# Substitutions in a minibinder against an OmpR/PhoB-type domain-containing protein

The target is an OmpR/PhoB-type domain-containing protein from Streptosporangiales.

Target sequence: MRYRVLGPLDVQGPEGPVALSPKLRDLLATLLCHAGRPVSPGRLADVLWAGRPPGAAAETLRGYVHHLRRALGPGRLASHPAGYVLHVAAGELDATAFTAAVDRGRDAWAAGRPREAAEAFETALALWRGGAAYEEQDHLAPVHQEALRLGELRSSAVEEALEARLALGCDADLIGRLRNLVRLTPLCERPRARLALALYRTGRTAEALEVCRQGRHLLAEELGLDPGPELTALEAAILRHDPALTTHTAPGLTPSA

Starting binder sequence: GRVRVAQAFAEALLALVAALGDLPRDYEYELLTFIWLFRRAESDDERDDIVDQLDDIIDVIDGRADKDDEGLQDAIRAVRRVIDAYRRARRQ

Structure prediction before any mutation:
């Protein structure tokens, strides 16, 4: 059984796709958010009917559980005194694989292994098939909260992947991606600092300094602000050719904690 | 005019960015990018669309905001007041 939730909910059984009605998909998404833990019938009814369950909610829910159990096959959806439990084995849920890959990336980064970190973060990000987790079920409160958590972790992983790639050395593809990010978010200092560092590390010092000057000019002109400490420290370090800028860890740029 | 409206947005949005605290950095990027896009918009229809997108971002931030964080709540309300003022002026 494979559950893919980093996008539209997709369920693949041993014999191919598992077809589920919209209400069964809502029930499954709720159970996946609590995988391995019992969820009471009362809680499930509150979630499925937005706190306004019908008079026969208990009977209707038992019917939905029966149909879902049949669709998933034996040993997956169990009854428990505290409610219903969806058993999800290792490797069956892409959200679990995503979280584990982000954790591996963070561990590798903390251990000074930027290549392993970059590979783990890119593996994690490749699991996504859409703009948001549980795209069709975010009207369900616990699913909405999990989708937000996963989306925030995704955004953090994007930032951490860029940091790891910068530590490895800079190629034309990374520089191109950073130029595009600066073009799309020109008032944001961190993309600009990353581009300047990448240019400096490839021997393009004049271009790196010009990127910094353009940022300083735009912040002053558009916002009336001086650059923050990260861009300021980076420009100063480039001007003095600080040896720390040519290591795999730059003093002015830090990974997400 | 447009310069005054753009300045009002920039002031309110910079205050909100300063109040974000531990909220995701993506929100900072979205808010700063609005300041840039709004000033570069070439038509009133484009500005209206960009402001609608800001309103959506503010709703997401408000959903994540600690209700007891008065500074953050004040900053959110300040941005919403500028959005409302913009929309009233557009109807005239």

All structures and outcomes here are computed rather than measured, and real binding may differ.

## Variant 1: I35L

The prediction for I35L is that binding falls sharply. Ile35, on binder helix 2, rests against target Leu187 and Leu223, but with leucine the binder cannot be placed reliably. Both side chains are hydrophobic and alike in size, which suggests that the shape of isoleucine matters. The starting design remains the running best.

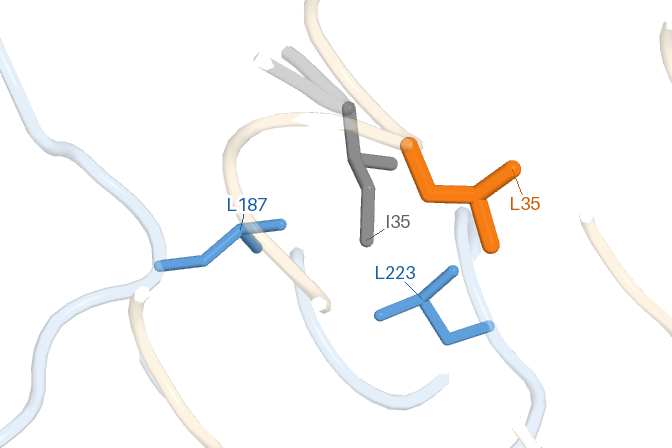
I35L is shown with the old side chain in gray, the new one in orange, and target Leu187 and Leu223 in blue. The close-ups each come from a single predicted structure, whose polar contacts are dashed; the text goes by what most predictions agree on, which may be fewer bonds.

## Variant 2: R40N

R40N is predicted to weaken binding greatly. Arg40, on binder helix 2, forms a salt bridge with target Glu222, whereas the variant has no dependable binding mode. Short, neutral asparagine probably cannot replace that charge pairing, and Arg40 stays.

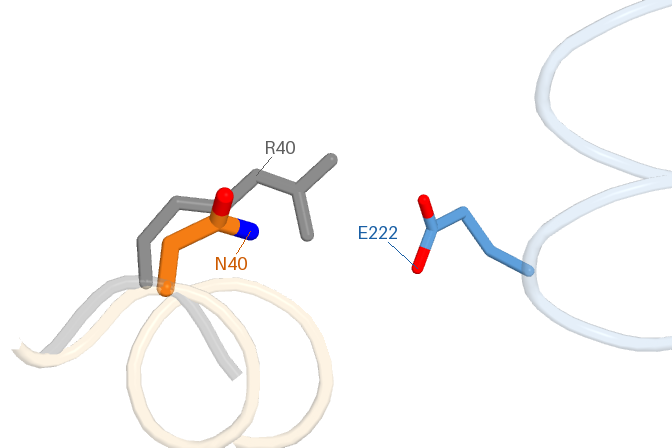
R40N is shown near target Glu222, with the variant laid onto the earlier design's pose.

## Variant 3: D59N

Against the running best, D59N likely ties on predicted binding. Neither aspartate nor asparagine at this position on binder helix 3 makes a lasting contact with the target, which may be why removing the charge matters little. The substitution is not carried forward.

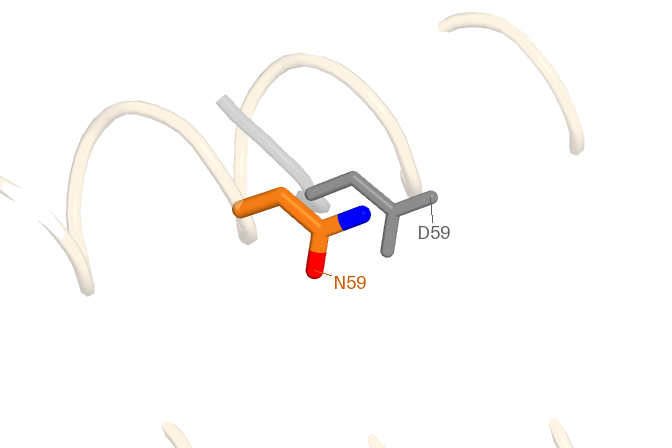
D59N is shown, with no target residue close enough to be drawn.

## Variant 4: W36F and R64E

Together, W36F and R64E are expected to make the binder far less sticky toward the target. Trp36, on binder helix 2, lies against target Pro186, Leu187, Leu218 and Glu222. Arg64, on binder helix 3, touches target Leu148 and forms a salt bridge with Glu152.

No convincing complex emerges for the variant. Phenylalanine offers less packing surface and glutamate reverses a charge, but their effects cannot be separated here. Neither is kept.

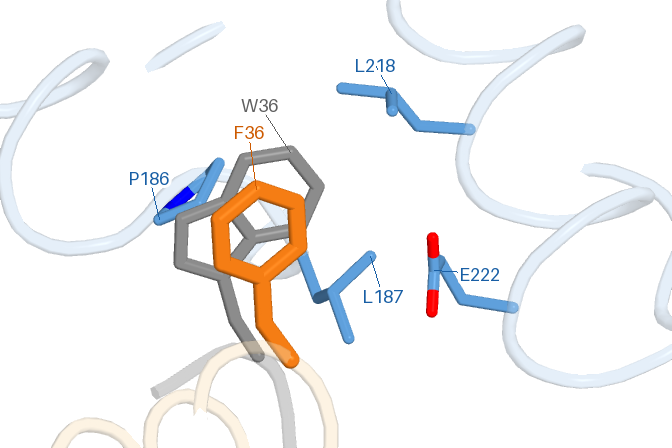
W36F is shown with target Pro186, Leu187, Leu218 and Glu222.

## Variant 5: E30R

In the E30R variant, the modelled interaction with the target is strengthened. Position 30, on binder helix 2, has no persistent target contact before or after, although binder Val60 gains packing against target Leu148. The contacts do not directly explain the gain; one possibility is that a positive charge better suits the acidic residues of this target face. E30R joins the running best.

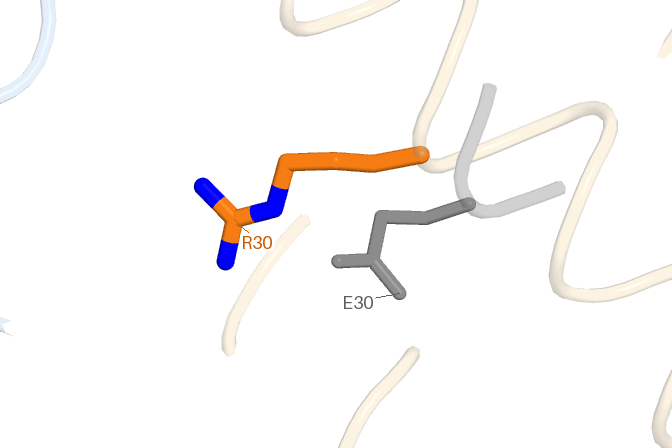
E30R is shown, with no target residue near enough to appear.

## Variant 6: L14E

For L14E, predicted target affinity is far lower than that of the running best. Leu14, on binder helix 1, meets target Leu223 and Leu225, and with glutamate the binder's placement becomes uncertain. The likely cost is that of putting a carboxylate against hydrophobic side chains, which cannot replace its water. Leu14 is retained.

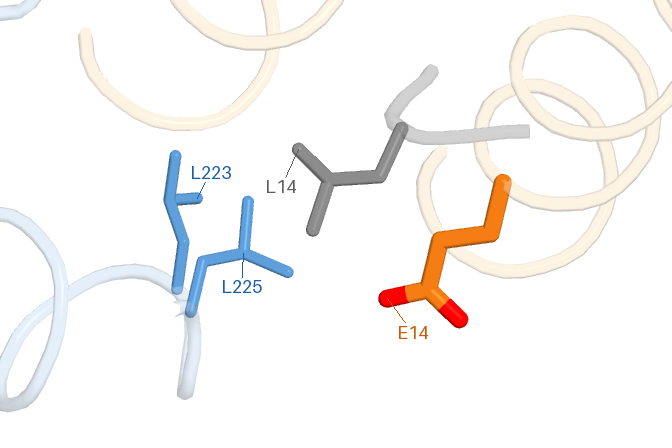
L14E is shown beside target Leu223 and Leu225.

## Variant 7: I35F and R64E

The prediction for I35F with R64E is that binding drops steeply. Binder Ile35 contacts target Leu187 and Leu223, and binder Arg64 pairs with target Glu152, but the variant yields no trustworthy arrangement. A bulky ring may fit poorly where even leucine fares badly, though the charge reversal could also contribute. The running best is unchanged.

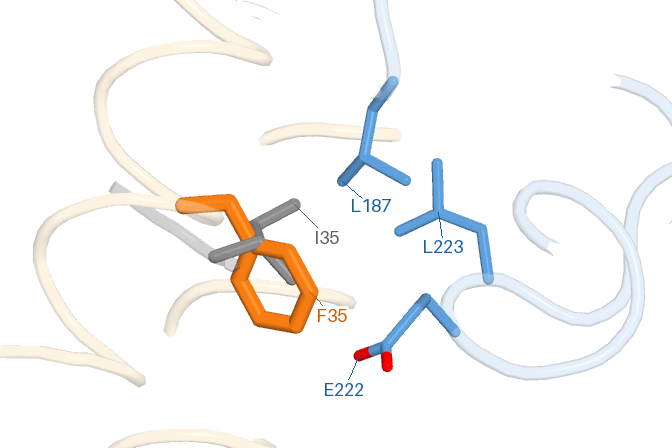
I35F is shown with target Leu187, Glu222 and Leu223.

## Variant 8: R39L

R39L greatly weakens computed binding to the target. Arg39, on binder helix 2, holds target Glu222 through a salt bridge to its side chain and a hydrogen bond to its backbone. Leucine can supply neither, which plausibly explains why the variant finds no well-defined position on the target. Arg39 stays.

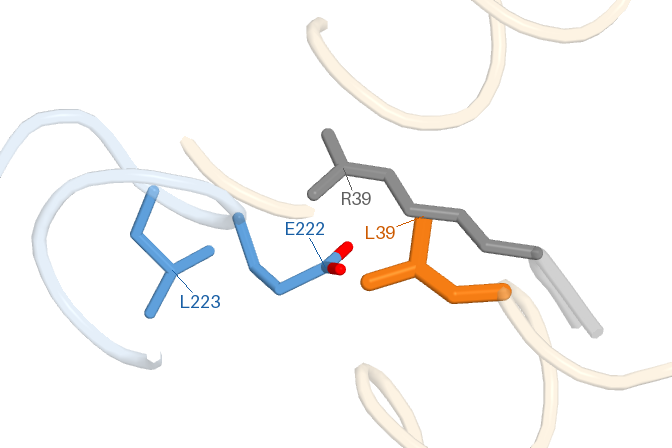
R39L is shown beside target Glu222 and Leu223.

## Variant 9: D26W

Against the running best, D26W likely wins on predicted binding. Asp26, on binder helix 2, touches and hydrogen-bonds to target Ser155. Tryptophan instead spreads across target Glu152, Ser155 and Ser156 and hydrogen-bonds to Glu152. Its broad ring and NH donor probably suit this acidic stretch better than a carboxylate does.

The surrounding contacts also shift. Binder Arg30 takes over from Arg64 in the salt bridge with target Glu152, and binder Tyr27 loses its hydrogen bond to that glutamate. Binder Asp56 and Ile57 now reach target Leu148 and Glu152, respectively. D26W is carried forward with E30R.

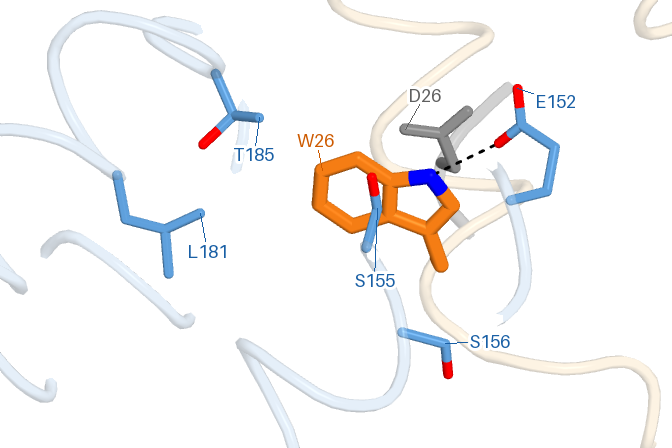
D26W is shown with target Glu152, Ser155, Ser156, Leu181 and Thr185.

## Variant 10: Y29S and V60W

Y29S and V60W together render the binder much less sticky in the prediction. Tyr29, on binder helix 2, covers target Glu159, Cys188 and Pro191, whereas serine only grazes Thr185 and Cys188. On binder helix 3, replacing Val60 with tryptophan shifts its contact from target Leu148 to Glu152.

Binder Thr33 gains contact with target Thr185, but binder Arg25 leaves target Arg190, and target Glu152 loses its hydrogen bond with binder Trp26 and its packing with binder Ile57. Removing the tyrosine ring is a plausible cause, although neither substitution is tested alone. Both are dropped.

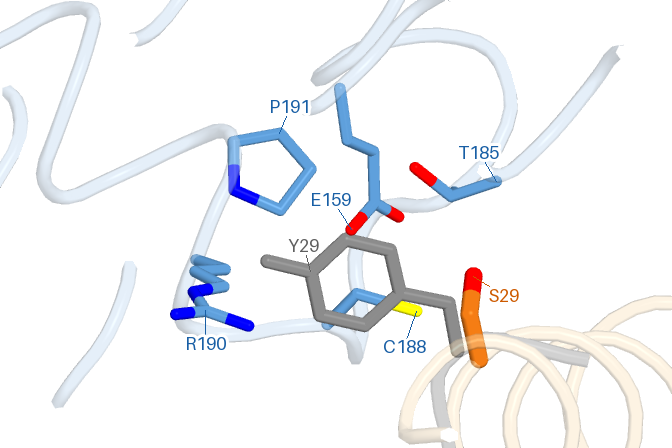
Y29S is shown with target Glu159, Thr185, Cys188, Arg190 and Pro191.

## Variant 11: W26D and I35V

In the variant with W26D and I35V, the modelled interaction is weakened. Binder Asp26 returns to target Ser155, and the earlier network around target Glu152 reappears, with binder Tyr27 and Arg64 replacing Arg30 and Ile57. Binder Val35 still touches target Leu187 and Leu223. Undoing the favorable tryptophan could account for the decline, but a cost from the smaller valine cannot be excluded. Trp26 and Ile35 remain.

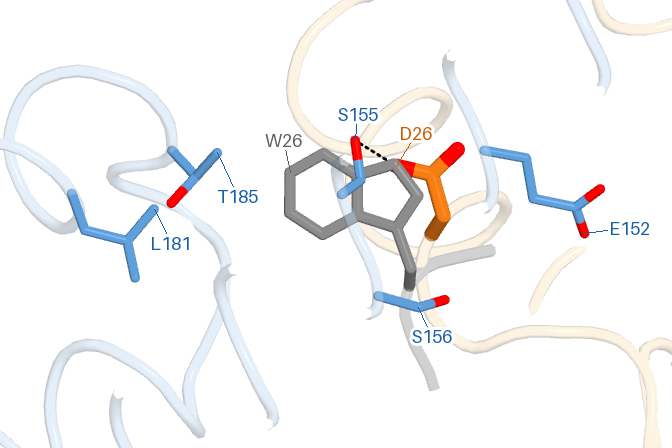
W26D is shown with target Glu152, Ser155, Ser156, Leu181 and Thr185.

## Variant 12: T33D

For T33D, computed target affinity is far below that of the running best. Thr33, on binder helix 2, hydrogen-bonds to the backbone of target Leu184, a residue that aspartate merely brushes. A carboxylate cannot donate a hydrogen bond as a hydroxyl does, and it may be repelled by a backbone carbonyl. New packing of binder Leu14 on target Leu225 and binder Tyr29 on target Arg190 apparently does not compensate, so Thr33 stays.

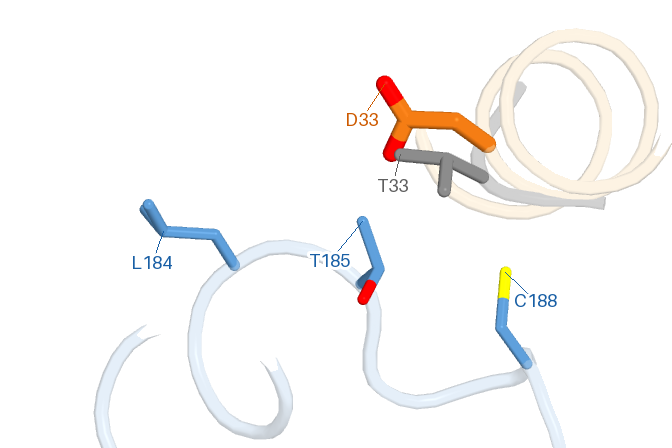
T33D is shown near target Leu184, Thr185 and Cys188.

## Variant 13: D59N and R64E

The prediction for D59N with R64E is that binding rises. On binder helix 3, residue 59 only skims target Gln145 in either form, and residue 64 has no stable target contact in either. Elsewhere, binder Tyr29 gains packing on target Arg190, while binder Leu14 loses it on target Leu223. These contacts do not clearly explain the improvement.

Background may matter, since both earlier variants containing R64E remove a salt bridge that Arg64 no longer makes here. D59N alone is tested only in the starting design, so neither substitution can take sole credit. Both enter the running best.

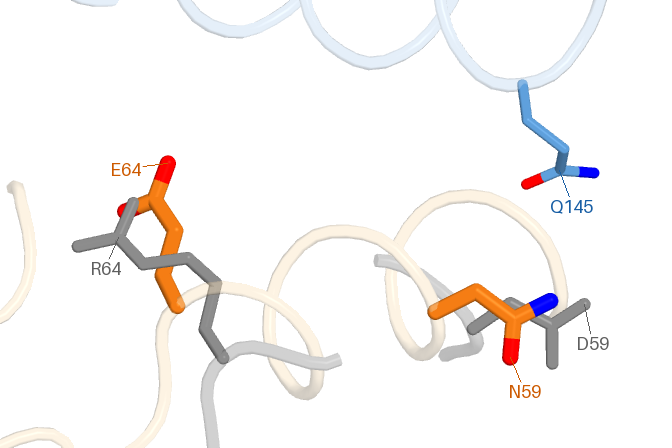
D59N and R64E are shown with target Gln145.

## Variant 14: V60H

V60H is expected to weaken binding to the target. Val60, on binder helix 3, now nestles among target Leu148, Arg149 and Glu152, while histidine contacts only Arg149. A compact nonpolar side chain seems to fit this helical surface better than a larger polar ring. Val60 is retained.

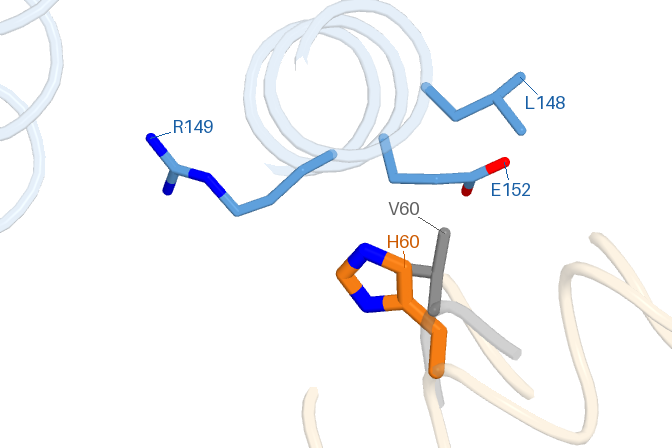
V60H is shown with target Leu148, Arg149 and Glu152.

## Variant 15: D56I

Against the running best, D56I likely loses on predicted binding by a wide margin. Both side chains at this position on binder helix 3 touch target Leu148. However, binder Val60 loses its packing on target Leu148 and Glu152, and binder Arg25 loses a salt bridge with target Glu159. The branched isoleucine may shift how the binder sits, outweighing any benefit of a hydrophobic partner for leucine. Asp56 stays.

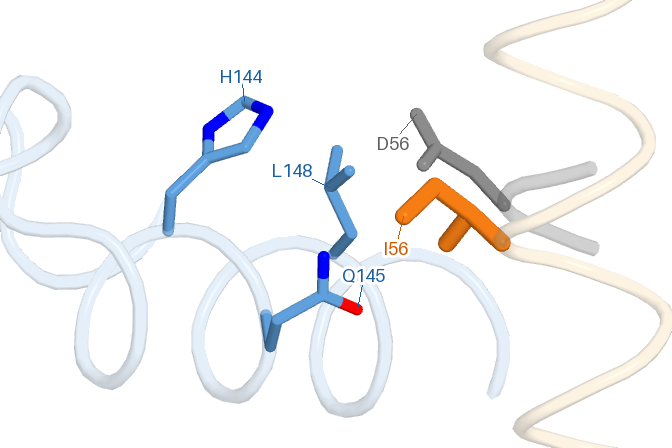
D56I is shown with target His144, Gln145 and Leu148.

## The final design: D26W, E30R, D59N and R64E

Variant 13 is the best overall. It ranks far above the start in predicted binding, and its interface is modelled with confidence.

Final binder sequence: GRVRVAQAFAEALLALVAALGDLPRWYEYRLLTFIWLFRRAESDDERDDIVDQLDDIINVIDGEADKDDEGLQDAIRAVRRVIDAYRRARRQ

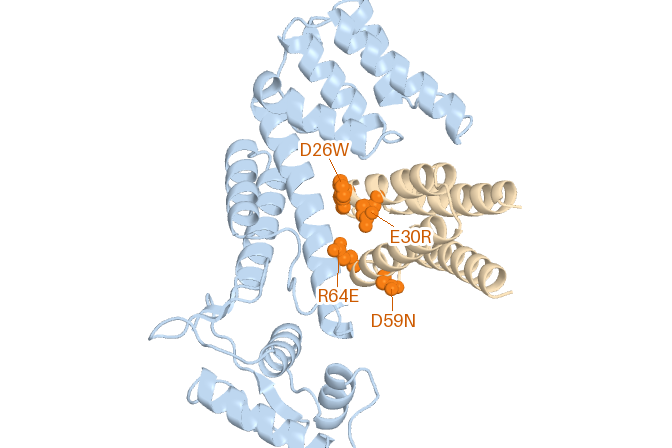
The final complex is shown with the target in pale blue, the binder in pale orange, and the side chains that differ from the start as orange spheres.

## What the target wants from a binder

The predictions favor an interface carried mainly by binder helix 2. Binder Leu32, Ile35 and Trp36 supply hydrophobic packing around target Leu187, with isoleucine preferred at position 35, and binder Tyr29 lays an aromatic ring over target Cys188 and Pro191. Target Glu222 favors arginine at binder position 39, while the region around target Glu152 favors binder Trp26 and Arg30. Binder Arg25 adds a charge pair with target Glu159. On helix 3, the compact binder residues Asp56 and Val60 are preferred beside target Leu148.

Binder Leu14, Thr33 and Arg40 are also worth keeping: they are not among the main final contacts, yet the replacement tried at each is predicted to be very costly. The predictions disfavor acidic side chains at binder positions 14 and 33, loss of arginine at 39 or 40, histidine at 60 and isoleucine at 56. Even a substitution as conservative as I35L is best avoided.